Designing a nanobody against a bacterial tetracycline repressor-like domain

The starting design is a nanobody of 125 residues, and it does not settle into any reliable position on its target, a bacterial tetracycline repressor-like C-terminal domain-containing protein. All structures and outcomes here are computed predictions, and none has been tested at the bench.

Target: MNGVAFESEILERLLEKDSRYPEKAYVFLLLSLQRVIGRLPKPRHVRGTELALGCRDLALELYGPMARTVLEHWGIRETSAFGDLVFNLLEVGVLSKSEEDARADFDAVFDFAEVFERAARRRHPA

Starting design: QVQLQESGGGLVQAGGSLRLSCAASGRLFKFFNKGWFRKAPGKEREFVAAIVAFDGSTYYADSVKGRFAFSRDNAKNTVYLQMNSLKPEDTAVYYCVAAISLHGFDTDEDEYNYWGQGTQVTVSS

Predicted structure:
Amino acid sequence: MNGVAFESEILERLLEKDSRYPEKAYVFLLLSLQRVIGRLPKPRHVRGTELALGCRDLALELYGPMARTVLEHWGIRETSAFGDLVFNLLEVGVLSKSEEDARADFDAVFDFAEVFERAARRRHPA
Amino acid sequence: QVQLQESGGGLVQAGGSLRLSCAASGRLFKFFNKGWFRKAPGKEREFVAAIVAFDGSTYYADSVKGRFAFSRDNAKNTVYLQMNSLKPEDTAVYYCVAAISLHGFDTDEDEYNYWGQGTQVTVSS
Repeated sequence: MNGVAFESEILERLLEKDSRYPEKAYVFLLLSLQRVIGRLPKPRHVRGTELALGCRDLALELYGPMARTVLEHWGIRETSAFGDLVFNLLEVGVLSKSEEDARADFDAVFDFAEVFERAARRRHPA
Repeated sequence: QVQLQESGGGLVQAGGSLRLSCAASGRLFKFFNKGWFRKAPGKEREFVAAIVAFDGSTYYADSVKGRFAFSRDNAKNTVYLQMNSLKPEDTAVYYCVAAISLHGFDTDEDEYNYWGQGTQVTVSS
């Protein structure tokens, strides 16, 4: 995420539209999308559920036991927040629109406490 | 918005080489899949090459495989198309394209939402 930032005009449009999420949340989502796409055996549409799981995996990889704390600092408290980020980026034209894009695909994909509490115990066993 | 500006086109003899450049504005360019399309007189636009943002993997149309090489310099927000062993049938306007989407890279022009103005490449026999 180092050295990655939105142009001021784009960031202003995002924040004017939706003040819940800072720039770093959007950068994290784009990194997650890039990682998911790169693991595909061939190019195809990435479903919202796949992206949400990709965000889970990247957060654990980058932040380990602090993953939940970092995401919540950015206003991301449940998987539907990833949908908010995606659709905000679609609206301002950063992401390409697709007929297959569905906001509901991001609803209840996983539970933050279950995933991040379990992972934290594994990495730092008491 | 991302703006793409091509350069490096021109006239070249068959068997010669050219290097196209595409400079981009915007700090998000590193996240974009990048590509080249071309439009020859009397033909539809066709896919030439793509580079995947994540790992820099490159893909080529069969007609240019082994002759063209696509590369990038993320520090300069620039991508390059090295065109070797040029043929008269490579004559076209070449367009730099970019997208960041829920799709991976694609050979369909409709999957790219940023387009340069194009640069003319003319290969004489």

Residues are numbered sequentially along each chain, not by an antibody scheme. Mutations are always in the binder, and each candidate is made from and compared with the working design, the best one so far.

1. Q: Do F31->Y in CDR1, with I100->L and F105->W in CDR3, weaken or strengthen predicted binding? A: They weaken it. The mutations add a hydroxyl, move a branch point and enlarge a ring, but the binder has no dependable placement before or after. There are no contacts to explain the decline, and the starting design stays.

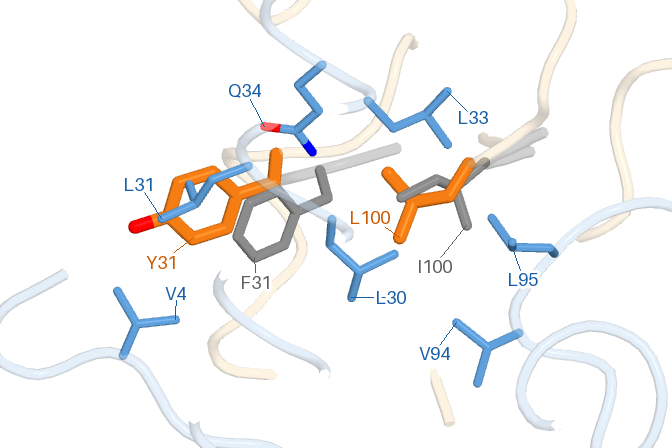
I100->L and F31->Y near the target's L30, L31, Q34 and L95, with old side chains in gray, new ones in orange and target residues in blue. Dashes in these pictures mark polar contacts in a single prediction; a bond that most other predictions lack is treated as absent in the text.

2. Q: How does I100->T on its own look for binding? A: Poor; predicted binding deteriorates. Threonine keeps isoleucine's branching but is smaller and more polar. That may hint that a hydrophobic residue belongs here, though neither version docks convincingly enough to show why. The mutation is dropped.

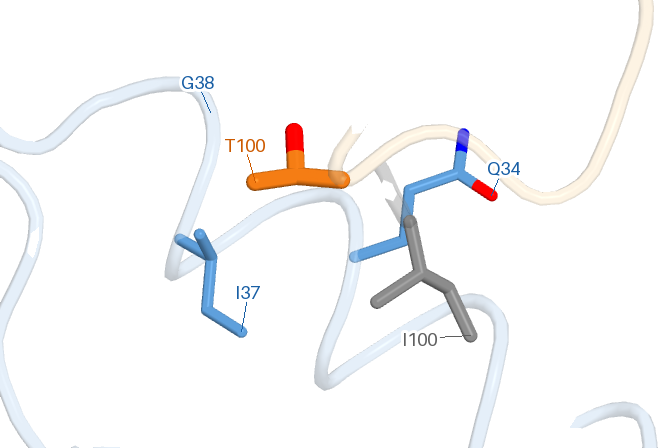
I100->T with the target's Q34, I37 and G38, the old binder laid onto the new pose.

3. Q: Could H103->R in CDR3 boost the binder's affinity? A: Yes, the prediction is that it does. A well-defined pose appears, in which the binder's R103 lies against the target's loop residues R44 and H45 and forms a salt bridge with the target's E100. Arginine is longer than histidine and reliably positive, which probably lets it reach the acidic residue and anchor CDR3. This candidate becomes the working design.

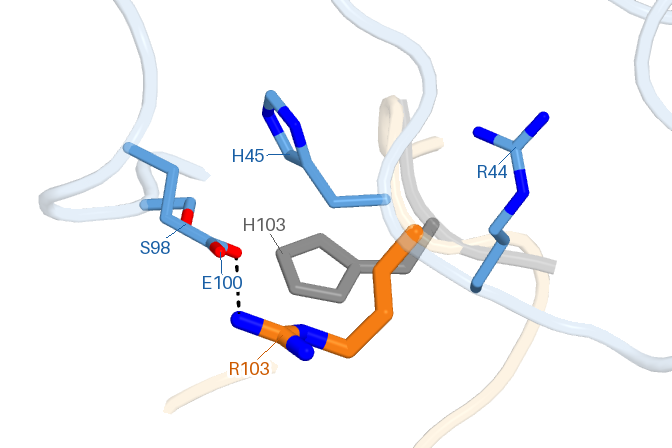
H103->R with the target's R44, H45, S98 and E100.

4. Q: If the F31->G variant were made, would it lose its grip on the target? A: Yes, its modelled grip loosens greatly. In the working design, the binder's F31 rests on the target's V4 and on L30, L31 and Q34 of a helix. Glycine removes the whole ring and makes CDR1 more flexible, and the pose becomes uncertain. This largely hydrophobic patch appears to need covering, so F31 stays.

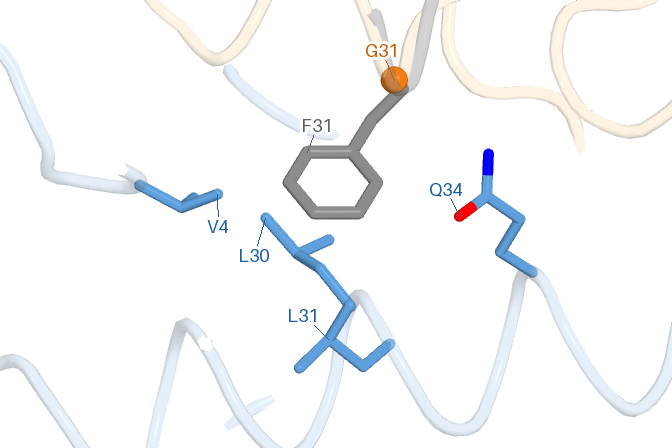
F31->G with the target's V4, L30, L31 and Q34, the variant laid onto the earlier design's pose.

5. Q: Would F54->L in CDR2 and Y114->E in CDR3 compromise the binder's hold? A: Yes, they are predicted to compromise it. The binder's F54 sits against the target's Q34 and G38, while its Y114 hydrogen bonds to the backbone of the target's G93. With both mutations, no reliable pose remains. Glutamate cannot stand in for tyrosine's hydroxyl as a donor, which is one possible cause, but the two effects cannot be separated. Neither mutation is kept.

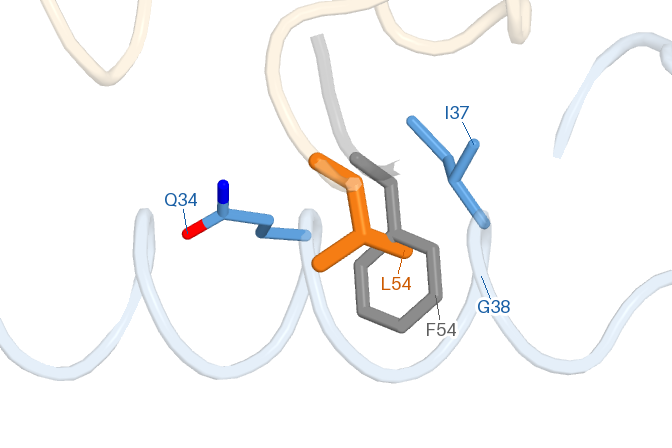
F54->L with the target's Q34, I37 and G38.

6. Q: Does L102->V in CDR3 weaken or strengthen binding in the model? A: It weakens it sharply. The binder's L102 nestles against the target's L33, H45 and V46 and makes a backbone-to-backbone hydrogen bond with V46. With valine, the binder no longer finds a clear position. Valine is also hydrophobic, but it is shorter and branches next to the backbone, so leucine's reach and shape probably matter. L102 stays.

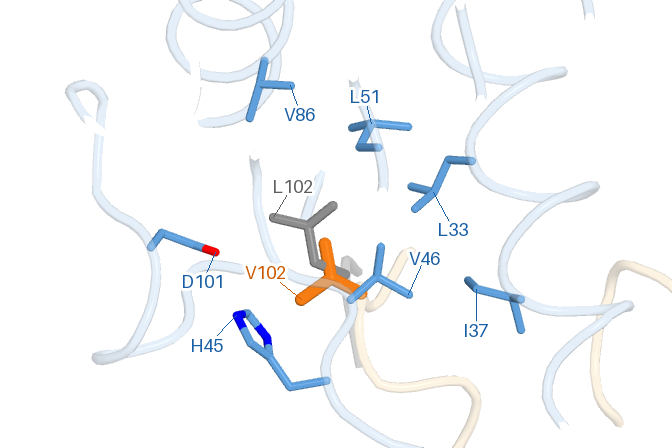
L102->V with the target's L33, I37, H45 and V46.

7. Q: How do I100->L and Y114->F look for binding? A: Unfavorable; computed binding declines. The binder's I100 touches the target's L30 and L95, and its backbone hydrogen bonds with the target's S96. Leucine reshapes that side chain, while phenylalanine removes the hydroxyl that Y114 offers to the target's G93. The pose becomes doubtful. Both candidates lacking this hydroxyl fare worse, but each carries a second mutation, so its importance is only suggested. The working design stands.

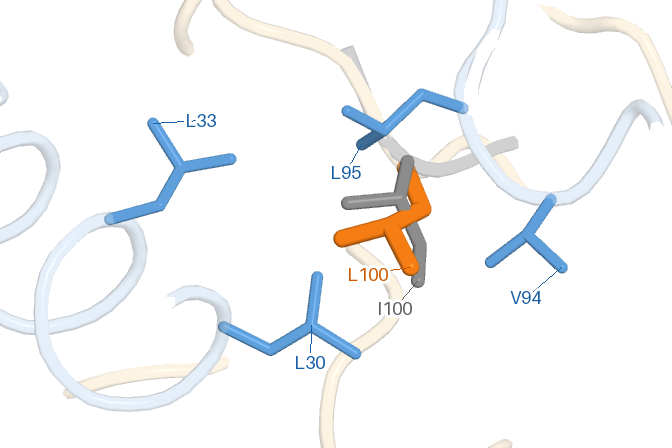
I100->L with the target's L30, L33, V94 and L95.

8. Q: Could A99->G and I100->P in CDR3 boost affinity? A: No, they are predicted to reduce it severely. The binder's A99 only grazes the target's S96, whereas its I100 pairs with that residue backbone to backbone. Proline has no amide hydrogen to donate, and a neighboring glycine adds flexibility. Either could explain why the candidate has no settled pose, and both are discarded.

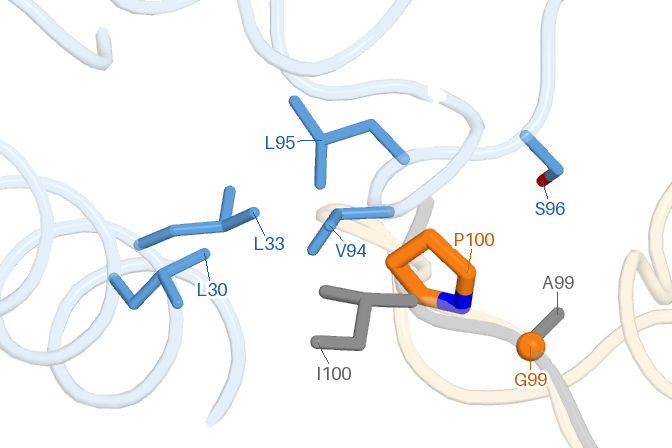
I100->P and A99->G with the target's L30, L95 and S96, the variant laid onto the earlier design's pose.

9. Q: If the F54->A variant were made, would it lose its grip? A: No, its predicted grip tightens greatly. The binder's F54 lies on the target's Q34 and G38, and the much smaller A54 lies on Q34 and I37. The backbone of the binder's K30 gains a hydrogen bond to the target's Q34, while the binder's V52 and S101 now touch the target's P43 and S96, respectively. These gains come even as the binder's R103 loses its contact with H45 and its salt bridge. The ring seems to have crowded the helix, with alanine allowing a closer fit. This is the new working design.

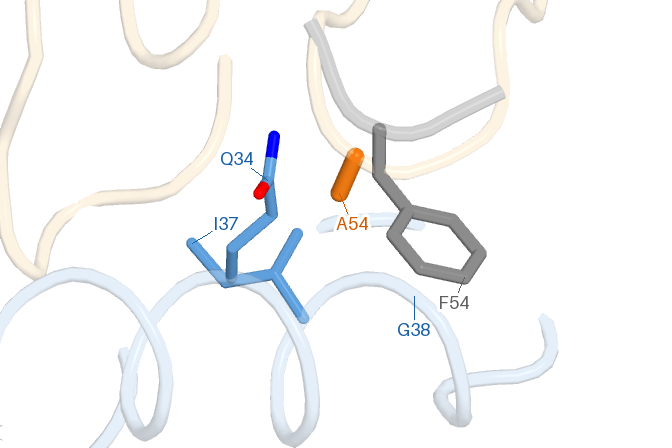
F54->A with the target's Q34, I37 and G38.

10. Q: Would R27->D in CDR1 and A99->L compromise the hold? A: Yes, the modelled hold slackens. The binder's R27 touches the target's A5, and its backbone hydrogen bonds to the target's E7. D27 touches V4 and A5 and bonds to the backbone of A5 instead. The binder's L99, like the alanine before it, hardly meets the target's S96. Elsewhere, the binder's Q1 leaves the target's I10, and its R103 loses a backbone bond with the target's H45. A negative charge may be unwelcome near E7, though it is not tested alone. Both mutations are dropped.

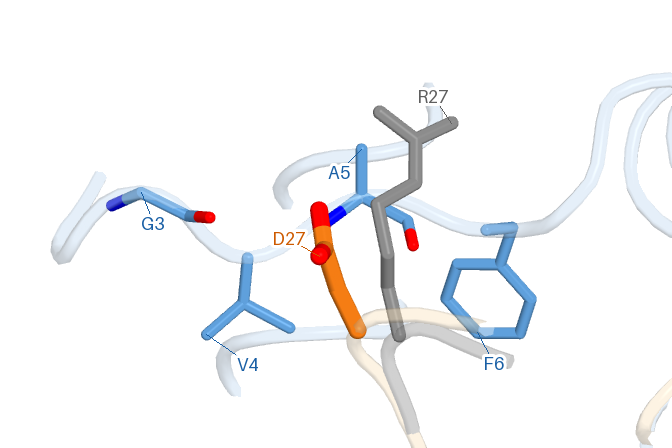
R27->D with the target's V4, A5 and F6.

11. Q: Do R27->L, F31->Y and L102->I weaken or strengthen predicted binding? A: They weaken it greatly, and the binder's placement becomes unreliable. Position 27 gives up its positive charge beside the target's A5 and E7, and position 31 brings a hydroxyl to the patch around the target's L30 and L31. At 102, where leucine meets the target's L33, isoleucine branches early, as valine does. That echoes L102->V, but any of the three could be responsible. None is kept.

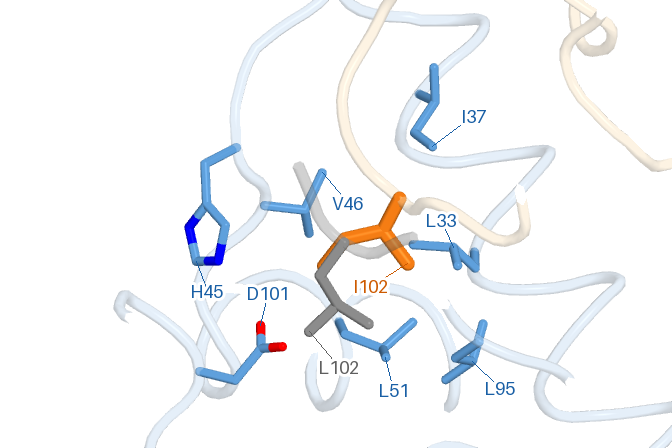
L102->I with the target's L33, I37, H45 and V46, the variant laid onto the earlier design's pose.

12. Q: How do S57->N in CDR2 and G104->P in CDR3 look for binding? A: Promising; predicted binding improves. The binder's position 57 makes no lasting contact either way. Its G104 only brushes the target's I37 and R44, whereas P104 sits against I37 and P43. Proline plausibly adds hydrophobic surface and stiffens the loop, although the pair is only tested together. The binder's L28 and R103 pick up packing with the target's L30 and H45, respectively, and its S101 trades packing on the target's S96 for a hydrogen bond to that residue's backbone. The Q1 contact with I10 and the R103 backbone bond with H45 are lost. Both mutations join the working design.

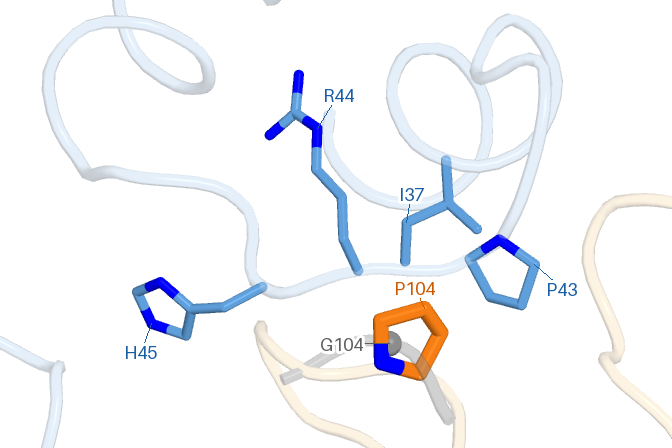
G104->P with the target's I37, P43, R44 and H45.

13. Q: Could D55->N in CDR2, with D106->S and E111->K in CDR3, boost affinity? A: Yes, computed affinity rises. The binder's K111 keeps the backbone hydrogen bond that E111 makes to the target's S96 and adds a salt bridge with the target's E99. The binder's N55 lightly touches the target's I37, G38 and L40, position 106 still has no steady partner, and Q1 returns to the target's I10. All three mutations remove negative charge, which should suit the target's acidic E99, E100 and D101. The new salt bridge is the most visible explanation, though it is not isolated. All three are carried forward.

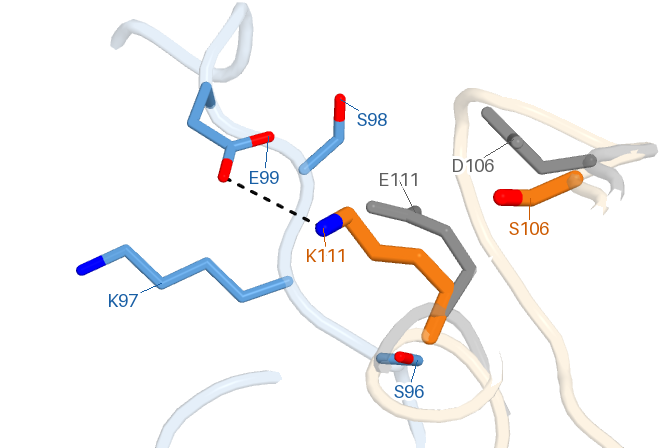
E111->K and D106->S with the target's S96, K97, S98 and E99.

14. Q: If the variant with L102->D and N113->P in CDR3 were made, would it lose its grip? A: Yes, its expected grip loosens drastically. The binder's D102 keeps the backbone bond with the target's V46, touches H45 and hydrogen bonds with S98, but it abandons L33 and brings a negative charge close to the target's D101. The binder's P113 loses the hydrogen bond from N113 to the target's G93 backbone and only skims S96. Also gone are the binder's Y114 bond to G93, its K111 bond to S96 and its R103 salt bridge, which the working design has recovered. New contacts from the binder's R27 and N55 to the target's F6 and G38 do not compensate. Charge repulsion and a disturbed loop may both contribute, and the candidate is set aside.

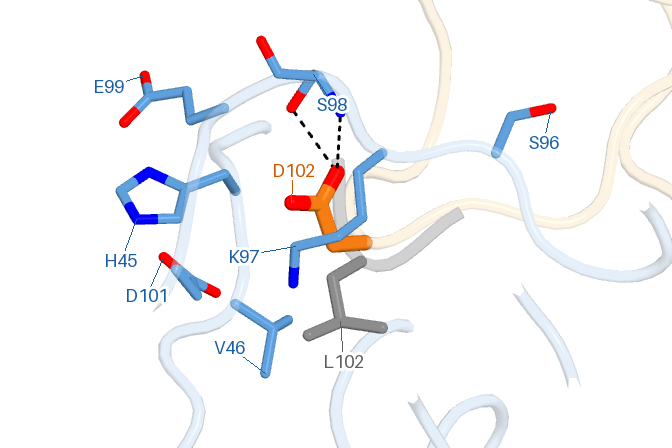
L102->D with the target's H45, V46, S98 and D101.

15. Q: Would A54->T, I100->L and N113->Y compromise the hold? A: Yes, the prediction is a much weaker hold. The binder's T54 adds the target's G38 to the Q34 and I37 that alanine touches. Its L100 keeps the contacts with the target's L95 and S96 and adds L30, and its P104 reaches the target's R44. However, the binder's Y113 leans on the target's G93 and S96 without asparagine's hydrogen bond, and the bond from the binder's K30 to the target's Q34 disappears. That bond arrives with F54->A, so extra bulk at 54 may be undoing it, though no mutation is isolated. The added packing does not pay off, and the working design stays.

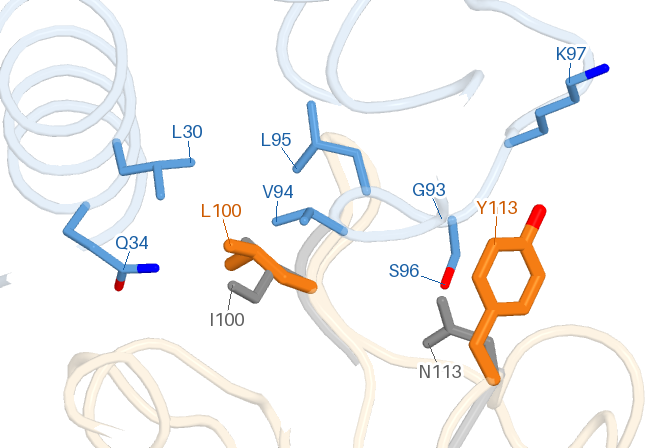
I100->L and N113->Y with the target's L30, G93, L95 and S96.

The best design overall is candidate 13, which carries F54->A, D55->N, S57->N, H103->R, G104->P, D106->S and E111->K. Its modelled interface is well defined, and it is predicted to bind far better than the start.

Final design: QVQLQESGGGLVQAGGSLRLSCAASGRLFKFFNKGWFRKAPGKEREFVAAIVAANGNTYYADSVKGRFAFSRDNAKNTVYLQMNSLKPEDTAVYYCVAAISLRPFSTDEDKYNYWGQGTQVTVSS

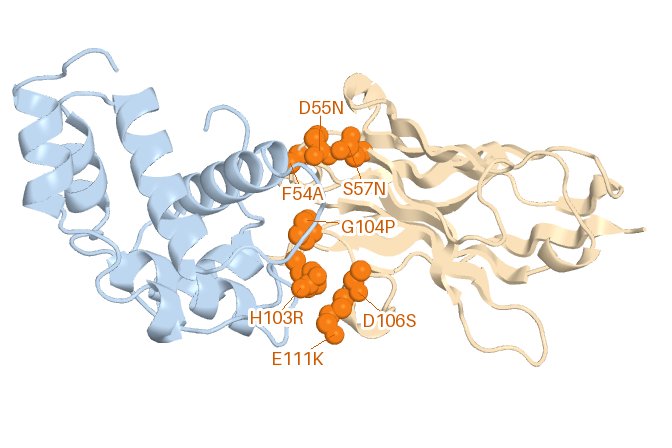
The whole final complex, with the target in pale blue, the binder in pale orange and the side chains that differ from the start as orange spheres.

The predictions favor a binder that covers the target's helix from L30 to I37 with well-fitted hydrophobic side chains. That means the binder's F31 over the target's V4, L30 and L31, leucine at binder position 102 against L33, and a small alanine at 54 beside Q34 and I37. The binder's P104 and F105 extend this cover to the target's P43, while its Q1, R27 and L28 meet the target's N-terminal stretch.

Along the target's loops, the predictions favor hydrogen bonds to the backbone: from the binder's I100 and S101 to S96, from its L102 to V46, and from its N113 and Y114 to G93. They also favor positive side chains at binder positions 103 and 111, facing the target's E100 and E99.

The clearest things to avoid in the binder, each shown by a single mutation, are removing the ring at 31, shortening 102 to valine and leaving a bulky ring at 54. Threonine at 100 also fares worse, though only in an undocked design. Combined mutations argue more tentatively against negative charge at 27 or 102, proline at 100 or 113, and giving up the hydrogen-bonding side chains at 113 and 114.